# Substitutions in a nanobody against a DUF1330 domain-containing protein

The target was a DUF1330 domain-containing protein from Gammaproteobacteria.

Target sequence: MAAYAIVDVHIFDIADYLDYQQALGPLLREAGARYLARGGEFEVFAGHMQPERLIILEFPSHDRLRQFFQGDDYQALLPQQEACCRACVIGVSGLPEPTLP

Starting nanobody, numbered sequentially along the chain: QVQLVESGGGLVQAGGSLRLSCAASGITISGYIMGWYRQAPGKERELVAGILIASNLIYYADSVKGRFTISRDNAKNTVYLQMNSLKPEDTAVYYCAAHSAGFDDWSYWGQGTQVTVSS

Co-folded model of the target and the binder:
Amino acid sequence: MAAYAIVDVHIFDIADYLDYQQALGPLLREAGARYLARGGEFEVFAGHMQPERLIILEFPSHDRLRQFFQGDDYQALLPQQEACCRACVIGVSGLPEPTLP
Amino acid sequence: QVQLVESGGGLVQAGGSLRLSCAASGITISGYIMGWYRQAPGKERELVAGILIASNLIYYADSVKGRFTISRDNAKNTVYLQMNSLKPEDTAVYYCAAHSAGFDDWSYWGQGTQVTVSS
């Protein structure tokens, strides 16, 4: 079953963020992540959430998602991430794929 | 089908000004980090100015702060670089780039426009 990383990221340094992308992008591809949303337009319809930039990544499973974000490669990039942005990352399990007509 | 087309380069005397334009097609610039890069002969390409269109976050390299201004016209899907007080060391090919605002490591690039500053 797929799992989803929901990321809210506030970028405060463009040059460092572009460098961070070069390091993070290949790791996400190797982990089997794919984009469902890539920082596009969003609207808040209710509540007090104040997101800045929403990214949704699909992982093959929650175990794979957890292994990525708890893994050494991602953890080693956290100082570089903190130099360019602030991020909130939530992992959520998907439902079993429904049987559709 | 993504194209970034730079224009506005040329020969200018030191102290002069030029305005570069980057017209985008196949993407909407508001979803991207747009950047101006330059590359002089024998040197690595460097980021000169960048803008995260959605939030108006702007970057300038130290070598151009106070002299260059990045701007955009979303209706024309175009980004500009106003270059004032030009110096001979600003001589380079200037490239427009569009970077994903996500975590992707790929980018779209224009073909470049030559800027030559004579003393």

All structures and outcomes here were computed by a structure prediction model, and none was tested experimentally.

## 1. L57I

Predicted affinity after L57I in CDR2 was essentially unchanged. The leucine had lain against target I11, F12 and I14, whereas isoleucine kept only I14. The other two contacts were apparently dispensable, and the starting design remained the baseline.

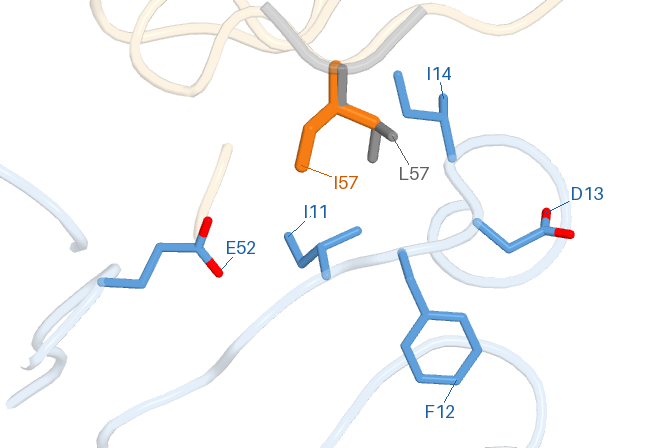
L57I beside target I11, F12 and I14, with the old side chain in gray, the new one in orange and target residues in blue. Throughout, dashed lines are the polar contacts of just the one model drawn; a bond that most other predictions lack is treated as absent in the text.

## 2. I51Y+H99M+D105L

With I51Y+H99M+D105L, binding was predicted to be poorer. Binder position 51 in CDR2 still only grazed target I14, and M99 in CDR3 met target L18 as the histidine had. Further along CDR3, leucine gave up D105's salt bridge to target R29 and backbone hydrogen bond to Q22, resting instead against Q21 and Q22. That was the most visible change, but not necessarily the cause. The baseline stood.

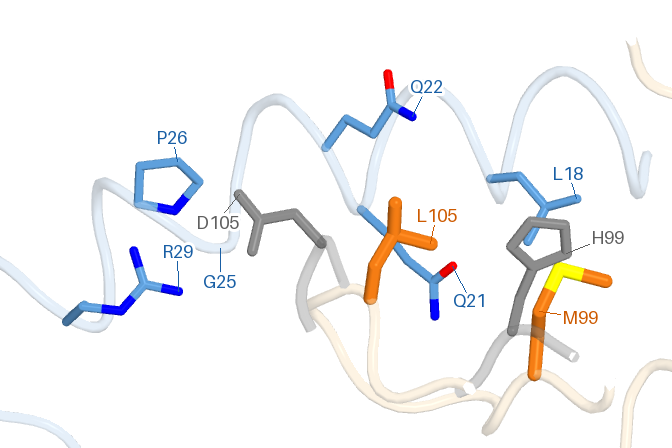
D105L and H99M with target L18, Q21, Q22 and R29.

## 3. F103A

The F103A variant and the baseline were predicted to bind about equally. In CDR3, the phenylalanine had occupied a hydrophobic pocket formed by target V7, Y17, Y20, L24, L28 and I55. With alanine the pose shifted and the residue merely brushed target L18 and Q22. The loop lost backbone hydrogen bonds to target Y17 and Q21 but gained one to R53, while binder W106 reached target Y35. This rearrangement may have compensated for the vacated pocket. Phenylalanine was retained.

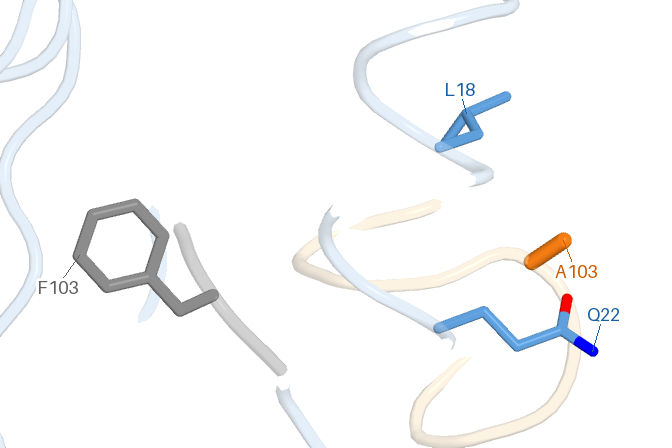
F103A near target L18 and Q22, with the old binder laid onto the new pose.

## 4. L57W+I58Y+W106Q

Under L57W+I58Y+W106Q, predicted affinity fell sharply. The model could not place the binder reliably, so there were no new contacts to interpret. Two larger aromatics had entered CDR2 beside the target's I11–I14 stretch, and CDR3 had lost a tryptophan that leaned on target R38. Crowding was plausible but unproven, and the variant was dropped.

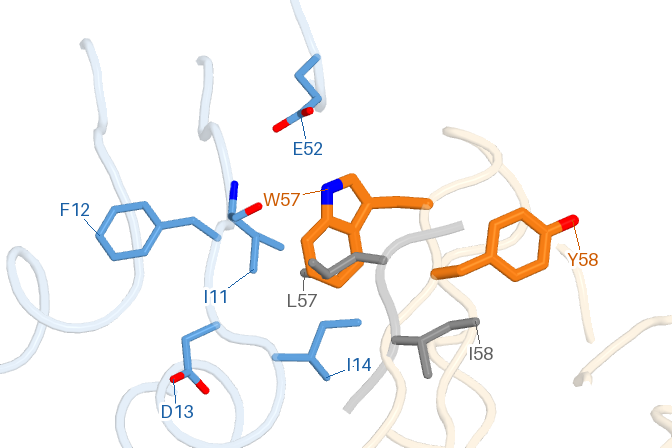
L57W and I58Y beside target I11, F12, D13 and I14.

## 5. G31L+F103W+D105P

Predicted affinity after G31L+F103W+D105P improved. In CDR1, leucine reached target G40 and E41, where glycine had made no lasting contact. W103 occupied the hydrophobic pocket, losing target Y20 but adding L57 and F69, and kept the backbone hydrogen bond to Y35. The larger ring probably filled the cavity more completely.

P105 settled against target Q21 and Q22 and may have stiffened CDR3, while binder D104 gained a backbone hydrogen bond to Q21. The salt bridge to target R29 disappeared, so it was evidently not essential. The three substitutions could not be credited separately, and together they became the baseline.

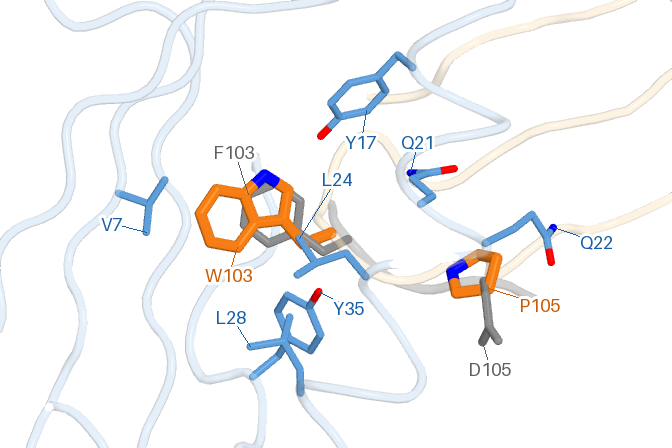
F103W and D105P with target V7, Y17, Q21, Q22, L24, L28 and Y35.

## 6. I58M

With I58M in CDR2, binding was expected to be comparable. Both isoleucine and methionine only skimmed target I14, so swapping one hydrophobic side chain for another changed little at the interface. The baseline kept isoleucine.

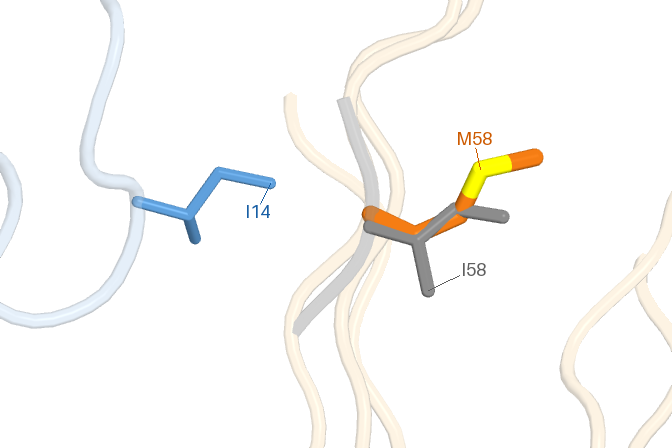
I58M next to target I14.

## 7. G50N+L52P+G102P

The G50N+L52P+G102P variant was predicted to bind far more weakly than the baseline, and it gave no trustworthy complex. In CDR2, G50 had sat at the edge of target I14, and L52 against I11 and R53. In CDR3, the G102 backbone had hydrogen-bonded to target Y17 and Q21. Proline lacks an amide hydrogen, and replacing glycines restricts the backbone, so either loop could have been distorted. Nothing was carried forward.

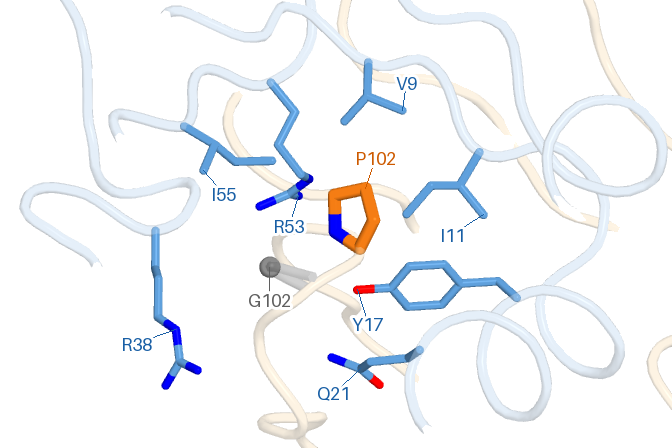
G102P among target Y17, Q21, R38, R53 and I55.

## 8. G102A

Under G102A, predicted affinity rose. Alanine preserved the backbone hydrogen bonds to target Y17 and Q21, and its methyl group added contacts with Y35, R38 and I55. It probably filled a small gap while making CDR3 less flexible. The gain came even though binder D104 lost a hydrogen bond to target Y35 and binder W106 left target R38. This variant became the baseline.

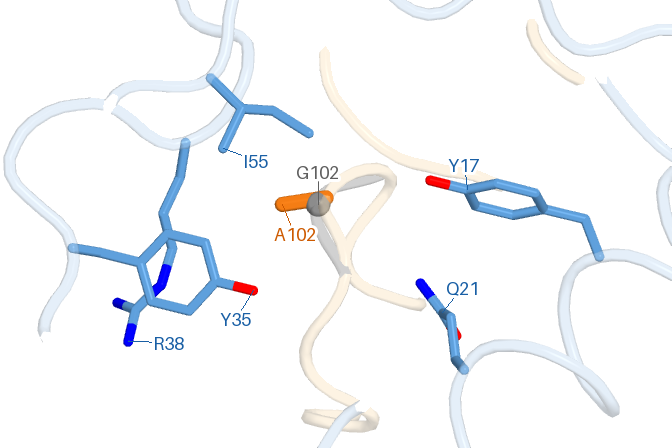
G102A with target Y17, Q21, Y35, R38 and I55.

## 9. S55T

Predicted affinity after S55T in CDR2 was about the same. Serine had lightly touched target E52 and R53, and threonine touched only E52, while binder L57 lost contact with target D13. An extra methyl seemed to offer nothing at this polar rim, and serine stayed.

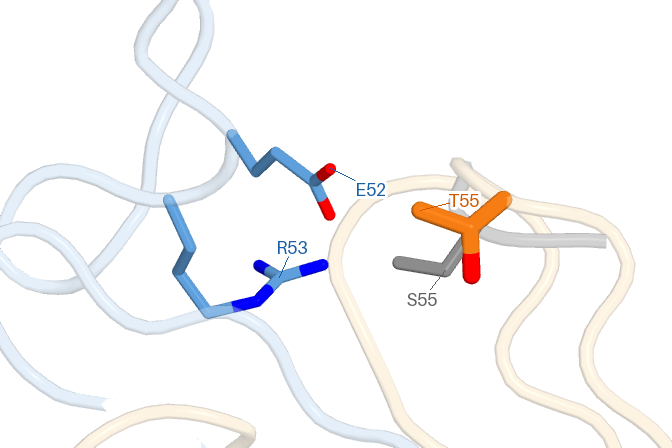
S55T beside target E52 and R53.

## 10. L31F

With L31F in CDR1, predicted binding was comparable. The baseline leucine now contacted only target G40. Phenylalanine covered both G40 and E41, and binder S55 gained a hydrogen bond to target R53. This target loop presumably offered a ring little hydrophobic surface to bury, and leucine was kept.

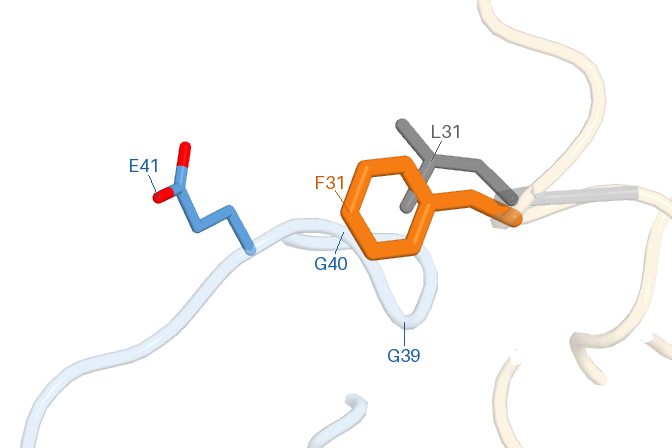
L31F against target G39, G40 and E41.

## 11. A101W+W103V

The A101W+W103V variant was predicted to bind much more weakly than the baseline. A101 had contacted target R53 and made a backbone hydrogen bond to Y17, but tryptophan there only grazed Q21, Y35 and R38. V103 lay outside the pocket, and the backbones of binder S100 and A102 lost bonds to target Q21 and Y17, respectively. Moving the bulk two residues along seemed to unseat CDR3, although either substitution might have been responsible. Both were discarded.

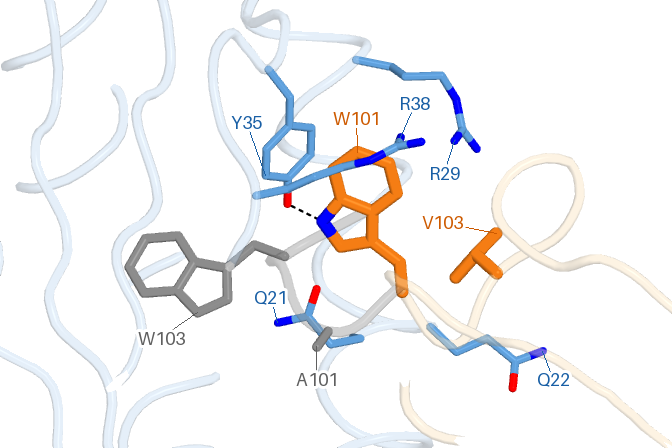
W103V and A101W near target Q21, Q22, Y35 and R38, with the old binder laid onto the new pose.

## 12. A102Q+P105F

Under A102Q+P105F, computed affinity dropped steeply. Glutamine kept the backbone bonds to target Y17 and Q21 and added a hydrogen bond to the R38 backbone, but lost alanine's contact with I55. F105 met target Q21 and Q22 as proline had. In CDR1, L31 and I33 lost target G40 and I14, respectively. These modest changes did not explain so large a fall, though strain at position 102 or loss of proline's rigidity may have contributed. The baseline held.

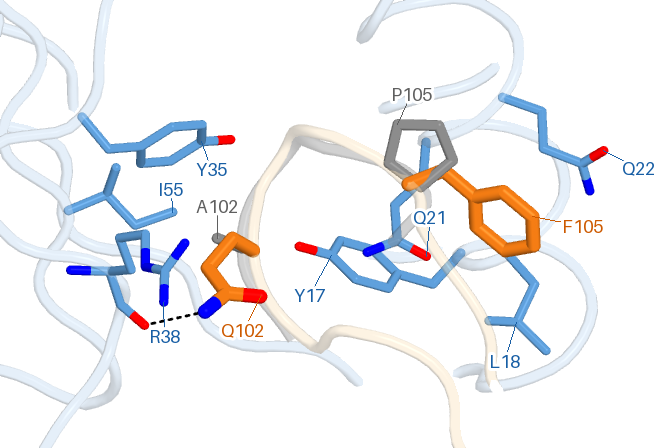
A102Q and P105F with target Y17, Q21, Q22, Y35, R38 and I55.

## 13. L57F+A101N

Predicted affinity after L57F+A101N was greatly reduced. Binder F57 kept target F12, D13 and I14 but lost I11. N101 retained the backbone bond to target Y17 and added hydrogen bonds with R53 and the G39 backbone, while binder D104 lost its backbone bond to Q21. The contacts alone did not account for the result. Burying an amide may have cost more than its new bonds returned, or the ring may have fitted poorly. Neither substitution was kept.

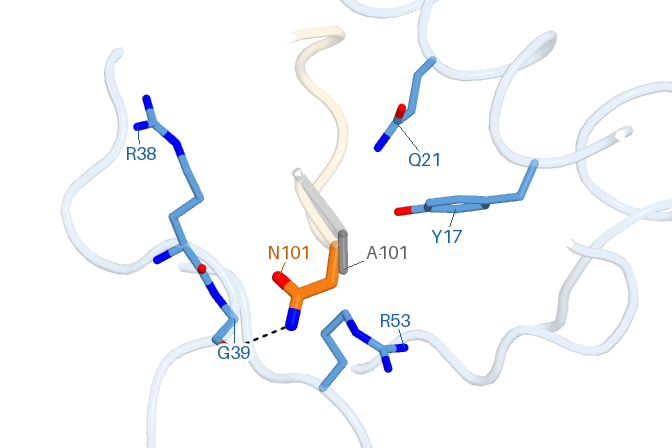
A101N with target Y17, R38, G39 and R53.

## 14. W103A

With W103A, binding was predicted to be far poorer. Alanine made no persistent target contact, leaving the pocket empty, and binder S100 and A101 lost their backbone bonds to target Q21 and Y17. This single substitution showed how heavily the baseline relied on the tryptophan, which was retained. Alanine had been tolerated in variant 3, but against a weaker baseline and perhaps through a rearrangement unavailable to this altered loop.

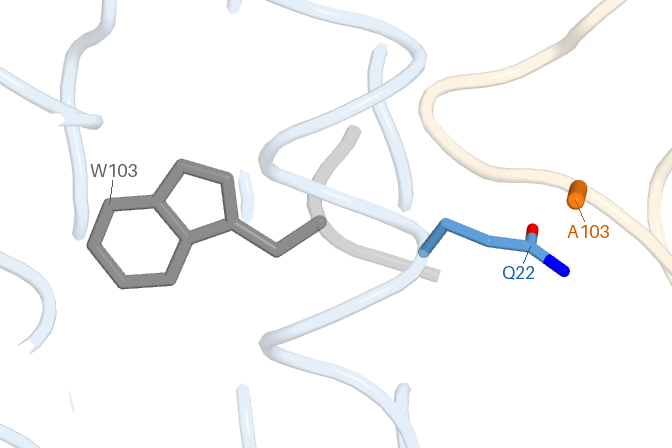
W103A near target Q22, with the old binder laid onto the new pose.

## 15. I51Y+S55M

The I51Y+S55M variant was predicted to bind more weakly than the baseline. In CDR2, Y51 remained marginal to target I14, methionine lay against target E52 where serine had only brushed it, and L57 lost target D13. Methionine is a poor partner for a carboxylate. However, I51Y had also appeared in the weaker variant 2, so the tyrosine may have disturbed the nanobody itself. Neither was tested alone, and neither was adopted.

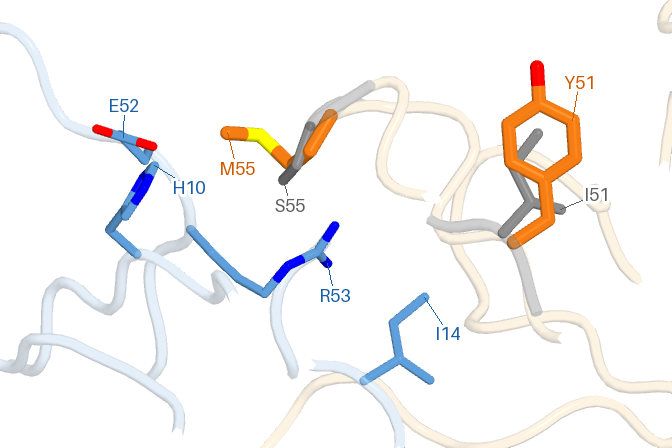
S55M and I51Y near target I14, E52 and R53.

## 16. A54R+W106S

Under A54R+W106S, predicted affinity increased. In CDR2, alanine had scarcely reached target R53, whereas arginine hydrogen-bonded to the backbones of target G39, G40 and E52. A long side chain with several donors suits exposed loop carbonyls, and these bonds apparently outweighed the nearby positive charge of R53. Binder L52 also took up contact with target I14 as binder I33 lost it.

In CDR3, W106 had no stable contact left to lose, and serine only skimmed target R38. Arginine was therefore the likelier contributor, although it was not tested alone. The pair became the baseline.

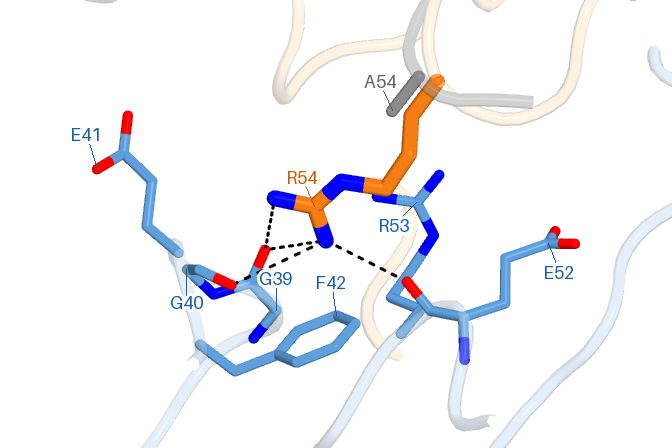
A54R with target G39, G40, E52 and R53.

## 17. L31G+A101P+A102G

Predicted affinity after L31G+A101P+A102G was much lower. G31 lost the contact with target G40, and G102 gave up the methyl contacts with target R38 and I55. P101 lay against target R38 and G39, trading the backbone bond to Y17 for one to R53. Reversing G102A, beneficial on its own, probably contributed, but the three effects could not be separated. The baseline was kept.

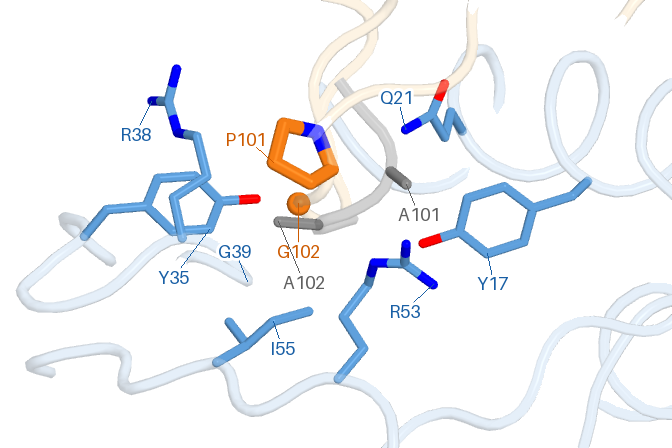
A102G and A101P with target Y17, Q21, R38, G39, R53 and I55.

## The best design

Variant 16 was best overall, carrying G31L+A54R+G102A+F103W+D105P+W106S. It had a confidently modelled interface and was predicted to bind far better than the starting nanobody.

Final sequence: QVQLVESGGGLVQAGGSLRLSCAASGITISLYIMGWYRQAPGKERELVAGILIRSNLIYYADSVKGRFTISRDNAKNTVYLQMNSLKPEDTAVYYCAAHSAAWDPSSYWGQGTQVTVSS

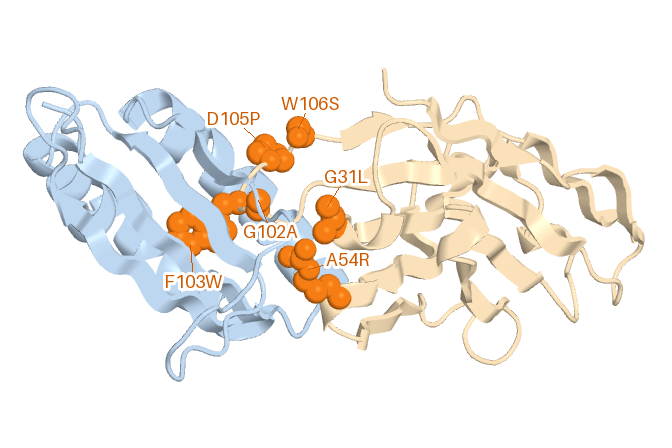
The final complex, with the target in pale blue, the binder in pale orange and side chains that differ from the start as orange spheres.

## What the target wants

The predictions favored a large aromatic at binder position 103, with tryptophan filling the pocket lined by target V7, Y17, L24, L28, I55, L57, F69 and V89. Around it, the CDR3 backbone hydrogen-bonded to target Y17, Q21 and Y35, and binder D104 formed a salt bridge with target R38. Alanine was preferred to glycine at binder position 102. Every variant with something larger than alanine at 101 or 102 fared much worse, though always alongside other substitutions. Proline suited position 105 without any salt bridge to target R29.

Outside CDR3, the predictions favored a hydrogen-bond donor such as arginine at binder position 54, facing the target's loop backbone, and leucine or phenylalanine at 31. Binder I33, L47, L52, L57 and Y59 supplied hydrophobic contacts along target I11–L18, and conservative swaps at binder positions 55, 57 and 58 made little difference.

The clearest thing to avoid was removing the tryptophan from the improved CDR3. Aromatics at binder positions 51, 57 and 58, and prolines at 52, 101 and 102, were also suspect, although they appeared only in combinations. Extra hydrogen bonds did not by themselves ensure better predicted binding.